Student: A phenylalanine on one of the target's helices sits in the middle of this site. The target is a polymerase nucleotidyl transferase domain-containing protein from Rhodospirillales, and the binder is a nanobody, numbered sequentially along its chain.

Target: MLKPGQVYVGEMKERRRPARGRPNVVDVTLRVPADKVEAVKSYAGRVSRQRQSITRDEVMAALRAHADIFRRFGVKGASLFGSVVRDEARPMSDVDLMVEFLPGQPGGLFRYVELKHALEGVLGRPVDLITKNNIKPRLKARILAECLPVFGDEVCEP

Starting nanobody: QVQLQESGGGTVQPGGSLKLSCSAAPEIGFIILDMGWFRQAPGQEREFVAGIYIRGGGAYYADSVKGRFTISRDNAMNAVYLQMNSVKAEDTAVYYCAAVAEARRGGRLVLEIYWGQGTQVTVSS

In silico complex, binder last:
Amino acid sequence: MLKPGQVYVGEMKERRRPARGRPNVVDVTLRVPADKVEAVKSYAGRVSRQRQSITRDEVMAALRAHADIFRRFGVKGASLFGSVVRDEARPMSDVDLMVEFLPGQPGGLFRYVELKHALEGVLGRPVDLITKNNIKPRLKARILAECLPVFGDEVCEP
Amino acid sequence: QVQLQESGGGTVQPGGSLKLSCSAAPEIGFIILDMGWFRQAPGQEREFVAGIYIRGGGAYYADSVKGRFTISRDNAMNAVYLQMNSVKAEDTAVYYCAAVAEARRGGRLVLEIYWGQGTQVTVSS
């Protein structure tokens, strides 16, 4: 029976062990057909991220510890919203971030995708990155009401 | 995925000009949104040079090349070009064509950057 915040992995080939230094990660070496390597790598990455529920506080701490990423890409302000803010995130949930950029930033779609990837690296899971100006009207009130600032200027203002 | 093929690299004297070309061949299900150029000099990180939106929006440039380089596109040919004018020694690098493309993966849309093989540009007297 799973406790809140725990993920049971008993059906996997990985054996559970008494906590000694508290590692939940092991290295695995597999022989796979050469044409399946990409699929296996993608699956392992998805499974690794799915094993841990992420809390609002963990996301906030990680993003605030890496504020340099936001500065590097010309972000004026950033806020969380969605299931992470409500502490309803599933292991598969994207982290939803709303950003506003300084004028002329981030300098095109290449830099936008690079920002998204940098944040995914920090959080170890997919990031759904939106700009304040691109919020669909039907969602705007909900997003602004649950918005939680993580960097820079307030982007949650009405 | 998106296949990108650069051409036009070579040696050019300082103050001279060179034009790079890149053609794209996206696989079914991949939609190119932006194309552009990056470069990498020995011992340095790959850096952005220029980009262009494929559907409107215009072109954008790194500060170091603004006013000297011009990016243009030919949507019928799925191609972009980089006109390099007034070249300097510090422009010596491998130039990579790049594309931002959207693809469907598992019922969701994902943006990724795809890279060409690179073409050498050498500015020497």

Tutor: That is the target's Phe110, flanked by Leu109 and Val113, with charged residues farther out. All structures and binding effects here, however plausible, are computed rather than measured. Each mutant is compared with the reference, meaning the best design so far.

Student: How does the binder substitution Tyr60Phe fare against the starting design?

Tutor: It is predicted to fare worse. Tyr60, in CDR2, rests against the target's Gly107, Gly108 and Phe110 and hydrogen-bonds to the Leu109 backbone. Phenylalanine keeps only the glycine contacts, so the missing hydroxyl probably matters in this design.

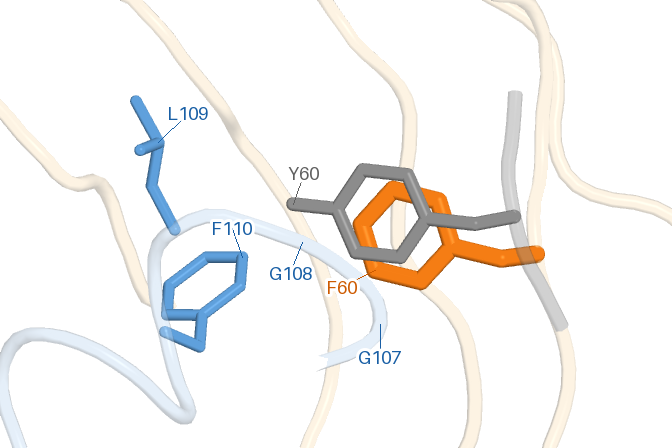
Tyr60Phe beside target Gly107, Gly108, Leu109 and Phe110, with the old side chain gray, the new one orange and target residues blue. Throughout, dashed lines are the polar contacts of just the one model drawn; the discussion ignores those that don't recur across predictions.

Student: Is the effect of Ile113Gln on affinity positive, negative or null?

Tutor: Strongly negative, by prediction. The binder's Ile113, in CDR3, lies against the target's Phe110 and Val113. With glutamine, the binder cannot be placed reliably. A polar amide seems a poor match for this greasy patch.

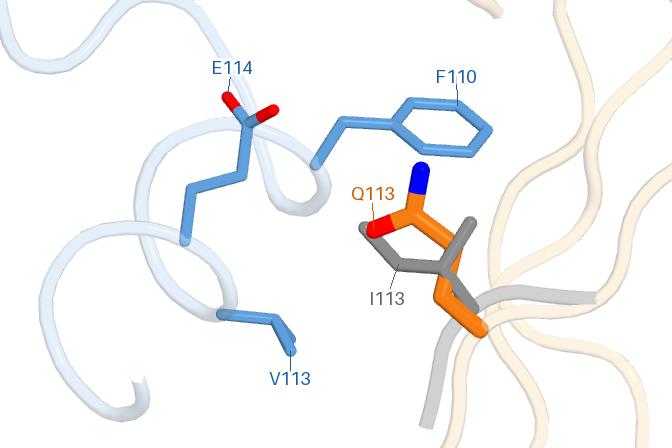
Ile113Gln laid onto the earlier pose, near target Phe110, Val113 and Glu114.

Student: Does Met35Arg retain, exceed or fall short of the reference's binding?

Tutor: It is predicted to exceed it, and becomes the reference. Either side chain at this CDR1 position only grazes the target's Phe110. The binder's Tyr53 gains contact with Gly108, and its Leu111 moves from Val113 to Tyr112, so the benefit may be indirect.

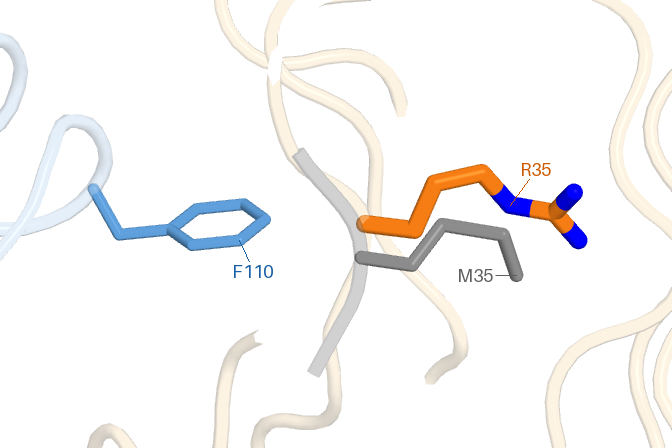
Met35Arg near target Phe110.

Student: Is Asp34Glu likely to harm binding?

Tutor: No, it is likely beneficial, and is carried forward. Both acids, in CDR1, hydrogen-bond to the target's Leu109 backbone and touch Leu109 and Phe110. The binder's Phe38, Phe48 and Tyr53 lose contact with Glu114, Phe110 and Gly108, respectively. Extra reach may ease the hydrogen bond, but the contacts don't establish that.

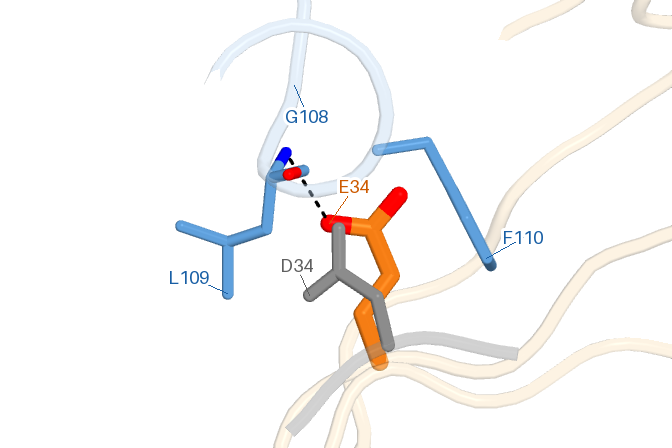
Asp34Glu beside target Gly108, Leu109 and Phe110.

Student: How does Ala103Phe compare with that reference?

Tutor: It fares better in the predictions, so the reference now carries Asp34Glu+Met35Arg+Ala103Phe. Neither residue at this CDR3 position touches the target consistently, which leaves the gain unexplained.

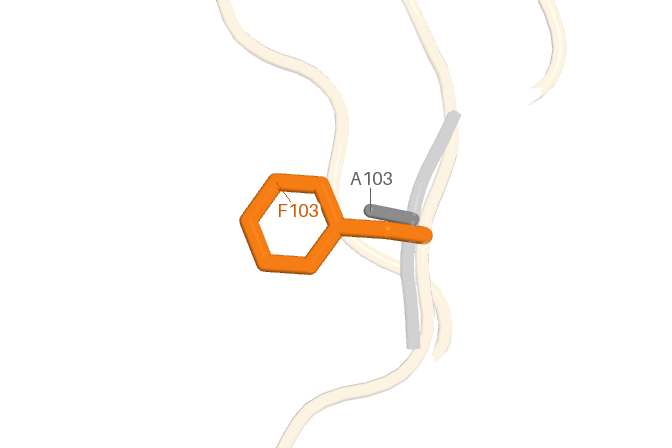
Ala103Phe, with no target residue close enough to draw.

Student: What is the effect of Gly36Gln on affinity?

Tutor: The predicted effect is strongly negative. The binder's Gly36, in CDR1, just brushes the target's Phe110. Glutamine presses against the ring, as does the binder's Trp115, while Glu34 trades its contact with that ring for a hydrogen bond to the Phe110 backbone. The new side chain probably takes space the ring needs.

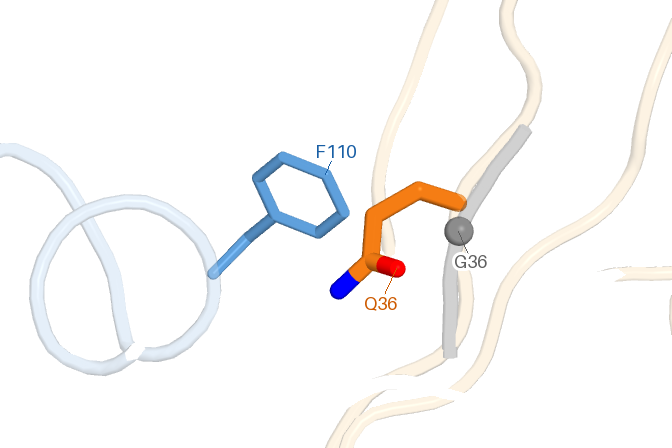
Gly36Gln beside target Phe110.

Student: Does Tyr60Ser retain the reference's binding?

Tutor: It is predicted to retain it, roughly, and the reference stays. By now the binder's Tyr60 touches only Gly108, and serine makes no lasting contact. The hydrogen bond lost with phenylalanine is already absent, which may be why tyrosine is now dispensable.

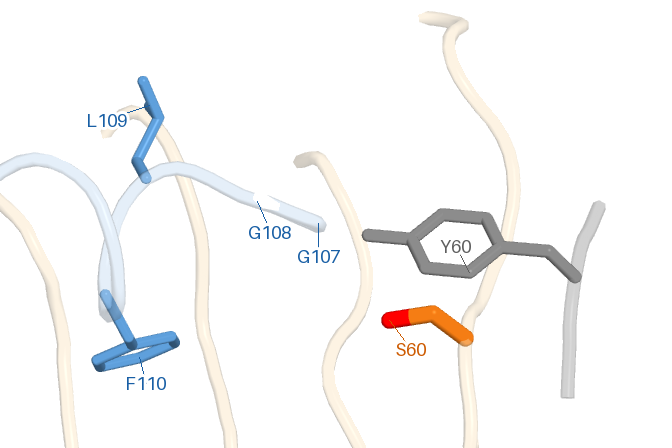
Tyr60Ser near target Gly107, Gly108, Leu109 and Phe110.

Student: Is Val100Ser likely to be harmful?

Tutor: Yes, it is expected to be very harmful. The binder's Val100, in CDR3, covers the target's Leu109 and Phe110, whereas serine reaches only Phe110. The binder's Leu111 gains contact with Leu109, and Glu34 bonds to the Phe110 backbone, but these apparently cannot replace valine's nonpolar bulk.

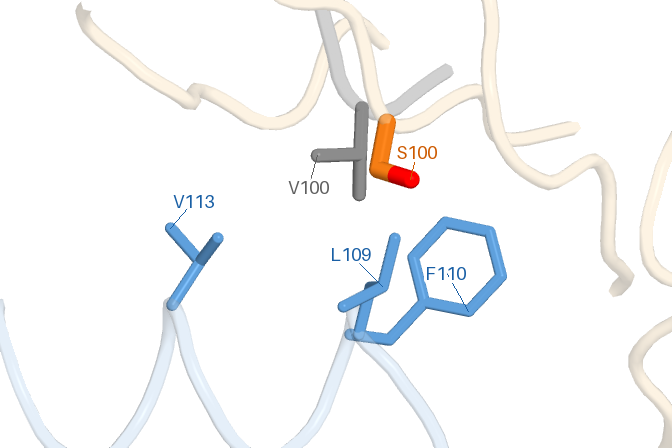
Val100Ser beside target Leu109, Phe110 and Val113.

Student: How does the Glu112Met mutant fare?

Tutor: Far worse, according to the predictions. The binder's Glu112, in CDR3, forms a salt bridge with the target's Lys116 and a hydrogen bond with His117, though it sits near the like-charged Glu120. Methionine merely skims Val113. Losing the polar partners seems to outweigh any relief from repulsion.

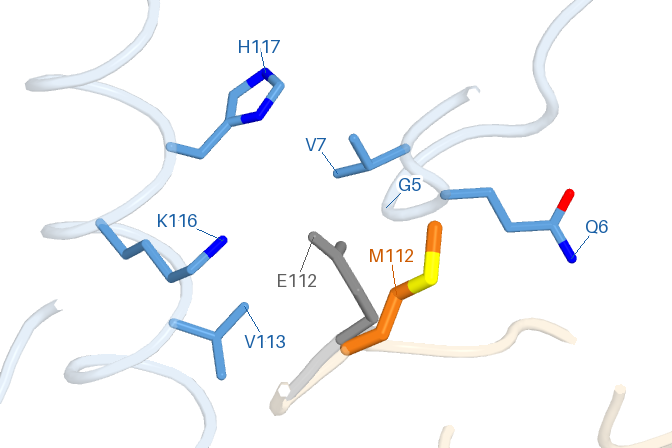
Glu112Met near target Val113, Lys116 and His117.

Student: Is the effect of Gly36His positive, negative or null?

Tutor: Strongly negative, as modelled. Histidine and the binder's Trp115 meet the target's Phe110, but the pose shifts. The binder's Glu34 and Ala98 lose Phe110, and Tyr53 loses Leu109. As with glutamine, crowding is the likely cause.

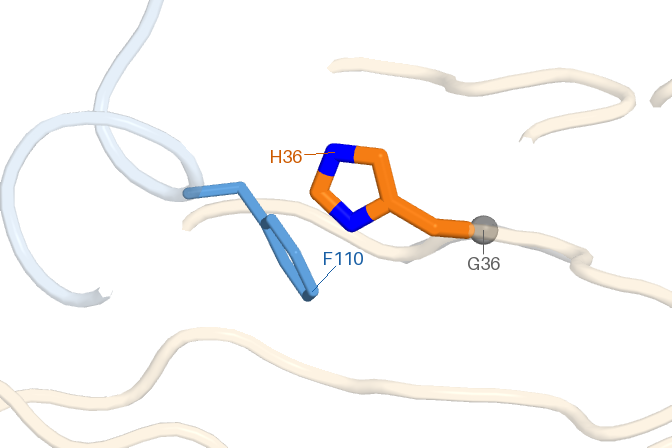
Gly36His near target Phe110, with the old binder laid onto the new pose.

Student: Does Ala99Tyr match, exceed or fall short of the reference?

Tutor: Its predicted binding falls short. Alanine and tyrosine alike make only glancing contact with the target's Phe110 from this CDR3 position. The binder's Glu112 moves away from Glu120, but that doesn't account for the loss.

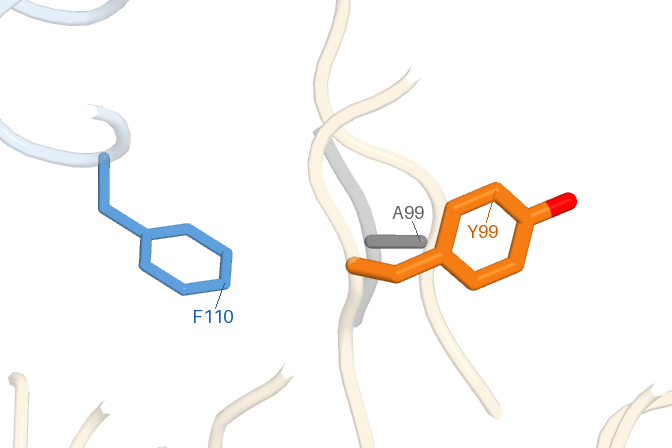
Ala99Tyr near target Phe110.

Student: Would Glu112Asn harm binding?

Tutor: Yes, it is likely harmful, though less so than methionine. Asparagine keeps the hydrogen bond to the target's His117 but gives up the salt bridge to Lys116. Together, these mutants suggest that the charge and the hydrogen bond each contribute.

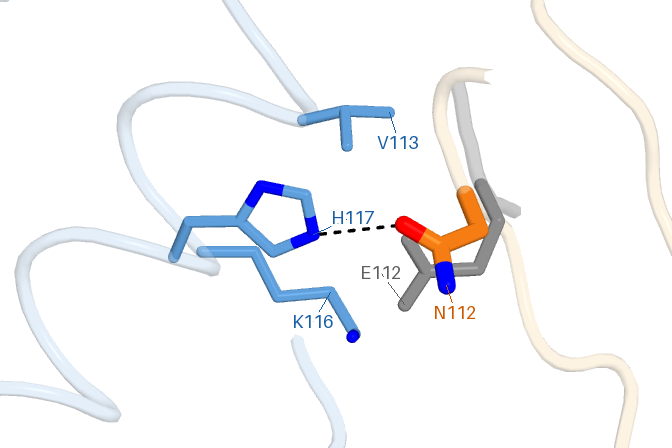
Glu112Asn beside target Val113, Lys116 and His117.

Student: How does Arg108Phe fare against the reference?

Tutor: It is predicted to fare much worse. The binder's Arg108, in CDR3, forms salt bridges with the target's Asp96 and Asp128 and lies along the latter. Phenylalanine ends up against Lys13 in a shifted pose. An uncharged ring cannot pair with those acids, which probably help anchor the loop.

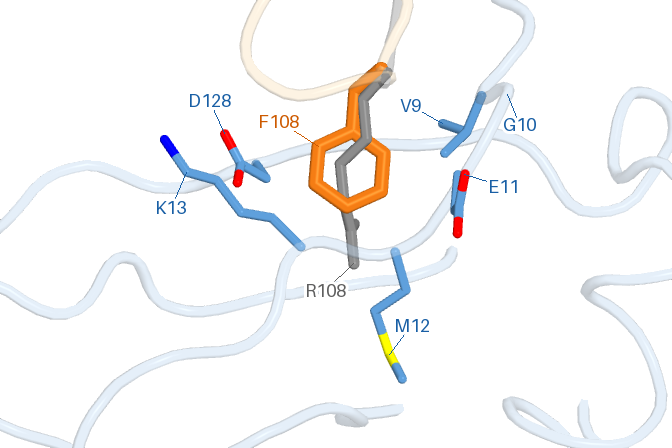
Arg108Phe near target Lys13 and Asp128, with the old binder laid onto the new pose.

Student: Which way does Gly36Glu move affinity?

Tutor: Sharply down, by prediction. Glutamate leans on the target's Phe110, which glycine hardly touches, and the binder's Glu34 gains a hydrogen bond to the Phe110 backbone. Burying a charge may be costly, but the neutral replacements also suffer, pointing to size.

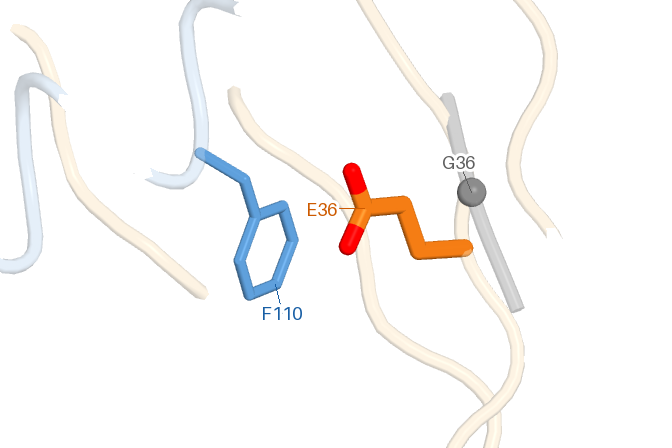
Gly36Glu beside target Phe110.

Student: Does Glu34Leu keep the reference's binding?

Tutor: It is predicted to fall far short. Leucine still touches the target's Leu109 and Phe110, but its side chain cannot hydrogen-bond to the Leu109 backbone. The binder's Tyr53 bonds there instead, while Phe48 meets Phe110 and Val100 meets Val113, evidently without compensating. This position seems to need a hydrogen-bond acceptor despite its greasy neighbors.

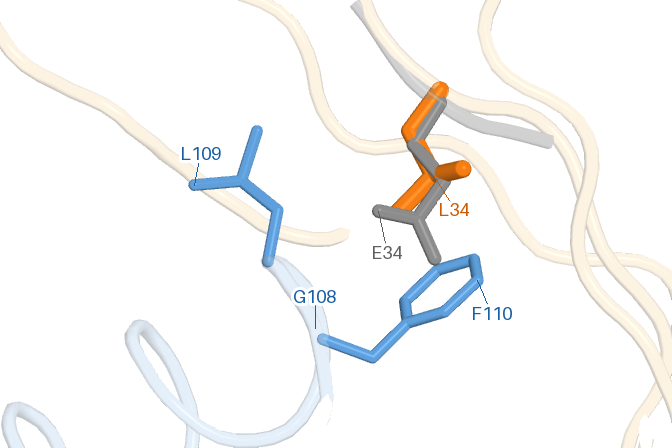
Glu34Leu beside target Gly108, Leu109 and Phe110.

Student: Is Ala98Leu likely to hurt binding?

Tutor: Yes, it is expected to hurt badly. The binder's Ala98, in CDR3, sits against the target's Phe110, and with leucine no dependable pose emerges. Both are nonpolar, so leucine is probably just too large.

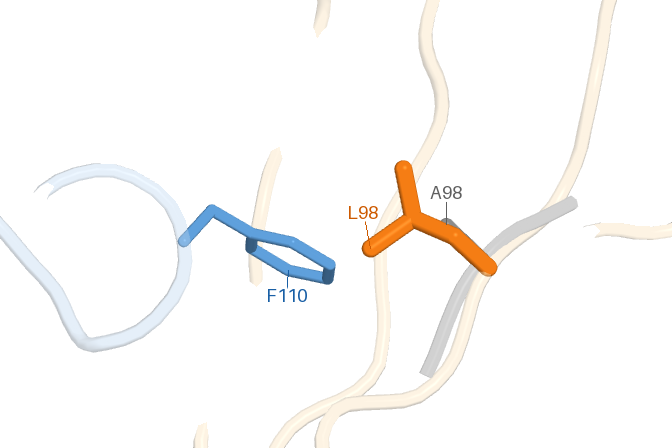
Ala98Leu laid onto the earlier pose, near target Phe110.

Student: How does Leu33Lys fare?

Tutor: About equally in the predictions, so the reference is unchanged. Both side chains at this CDR1 position touch the target's Leu109. Lysine's carbon chain can plausibly stand in for leucine while its charge stays in water.

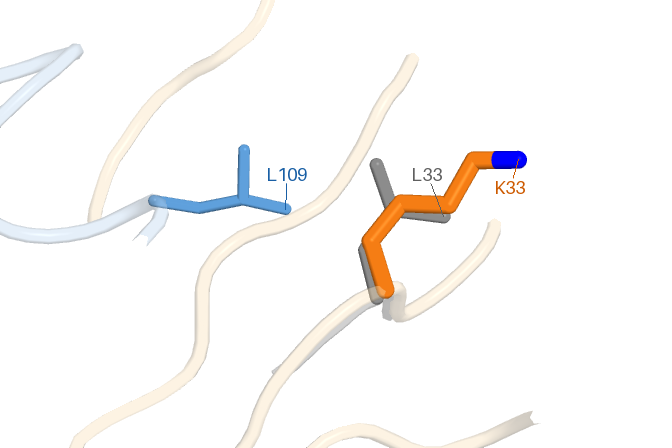
Leu33Lys beside target Leu109.

Student: Is the effect of Gly36Phe positive, negative or null?

Tutor: It is computed to be strongly negative. The new ring and the binder's Trp115 contact the target's Phe110, while Glu34 and Ala98 lose it. Polar, charged and aromatic replacements all do poorly, suggesting that glycine's value is the room it leaves.

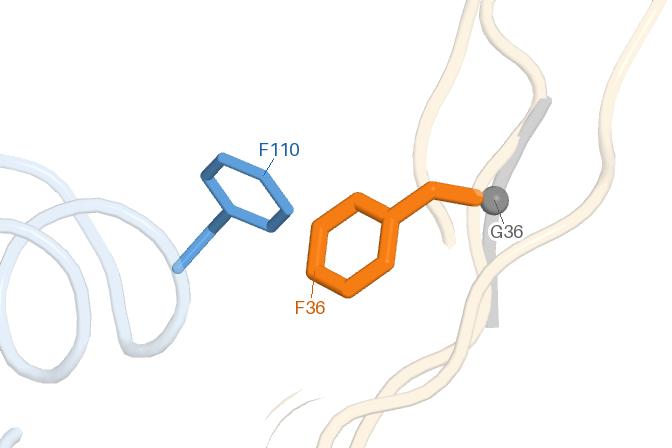
Gly36Phe beside target Phe110.

Student: Which design is best overall?

Tutor: The one carrying Asp34Glu+Met35Arg+Ala103Phe. It is predicted to bind far better than the start, with a confidently modelled interface.

Final nanobody: QVQLQESGGGTVQPGGSLKLSCSAAPEIGFIILERGWFRQAPGQEREFVAGIYIRGGGAYYADSVKGRFTISRDNAMNAVYLQMNSVKAEDTAVYYCAAVAEFRRGGRLVLEIYWGQGTQVTVSS

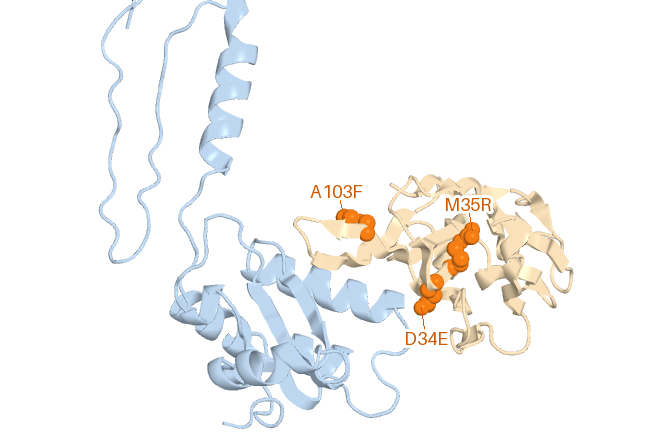
The final complex, with the target pale blue, the binder pale orange and side chains that differ from the start as orange spheres.

Student: What does this target want from a binder?

Tutor: The predictions favor a snug nonpolar cradle for the target's Leu109, Phe110 and Val113. On the binder, that means hydrophobic Val100 and Ile113, with small Ala98 and Gly36 leaving room for the ring. Phe38 also lines it, though its role is untested.

Around that cradle, they favor specific polar partners: Glu34 for the target's Leu109 backbone, Glu112 for Lys116 and His117, and Arg108 for Asp96 and Asp128. The binder's Arg105 also pairs with Asp94, again untested. Arg35 and Phe103 are favored for unclear reasons, while position 33 tolerates lysine and, in the improved design, position 60 tolerates serine.

They disfavor added bulk at binder positions 36, 98 and 99, polar residues at 100 and 113, and loss of the charged side chains at 34, 108 and 112.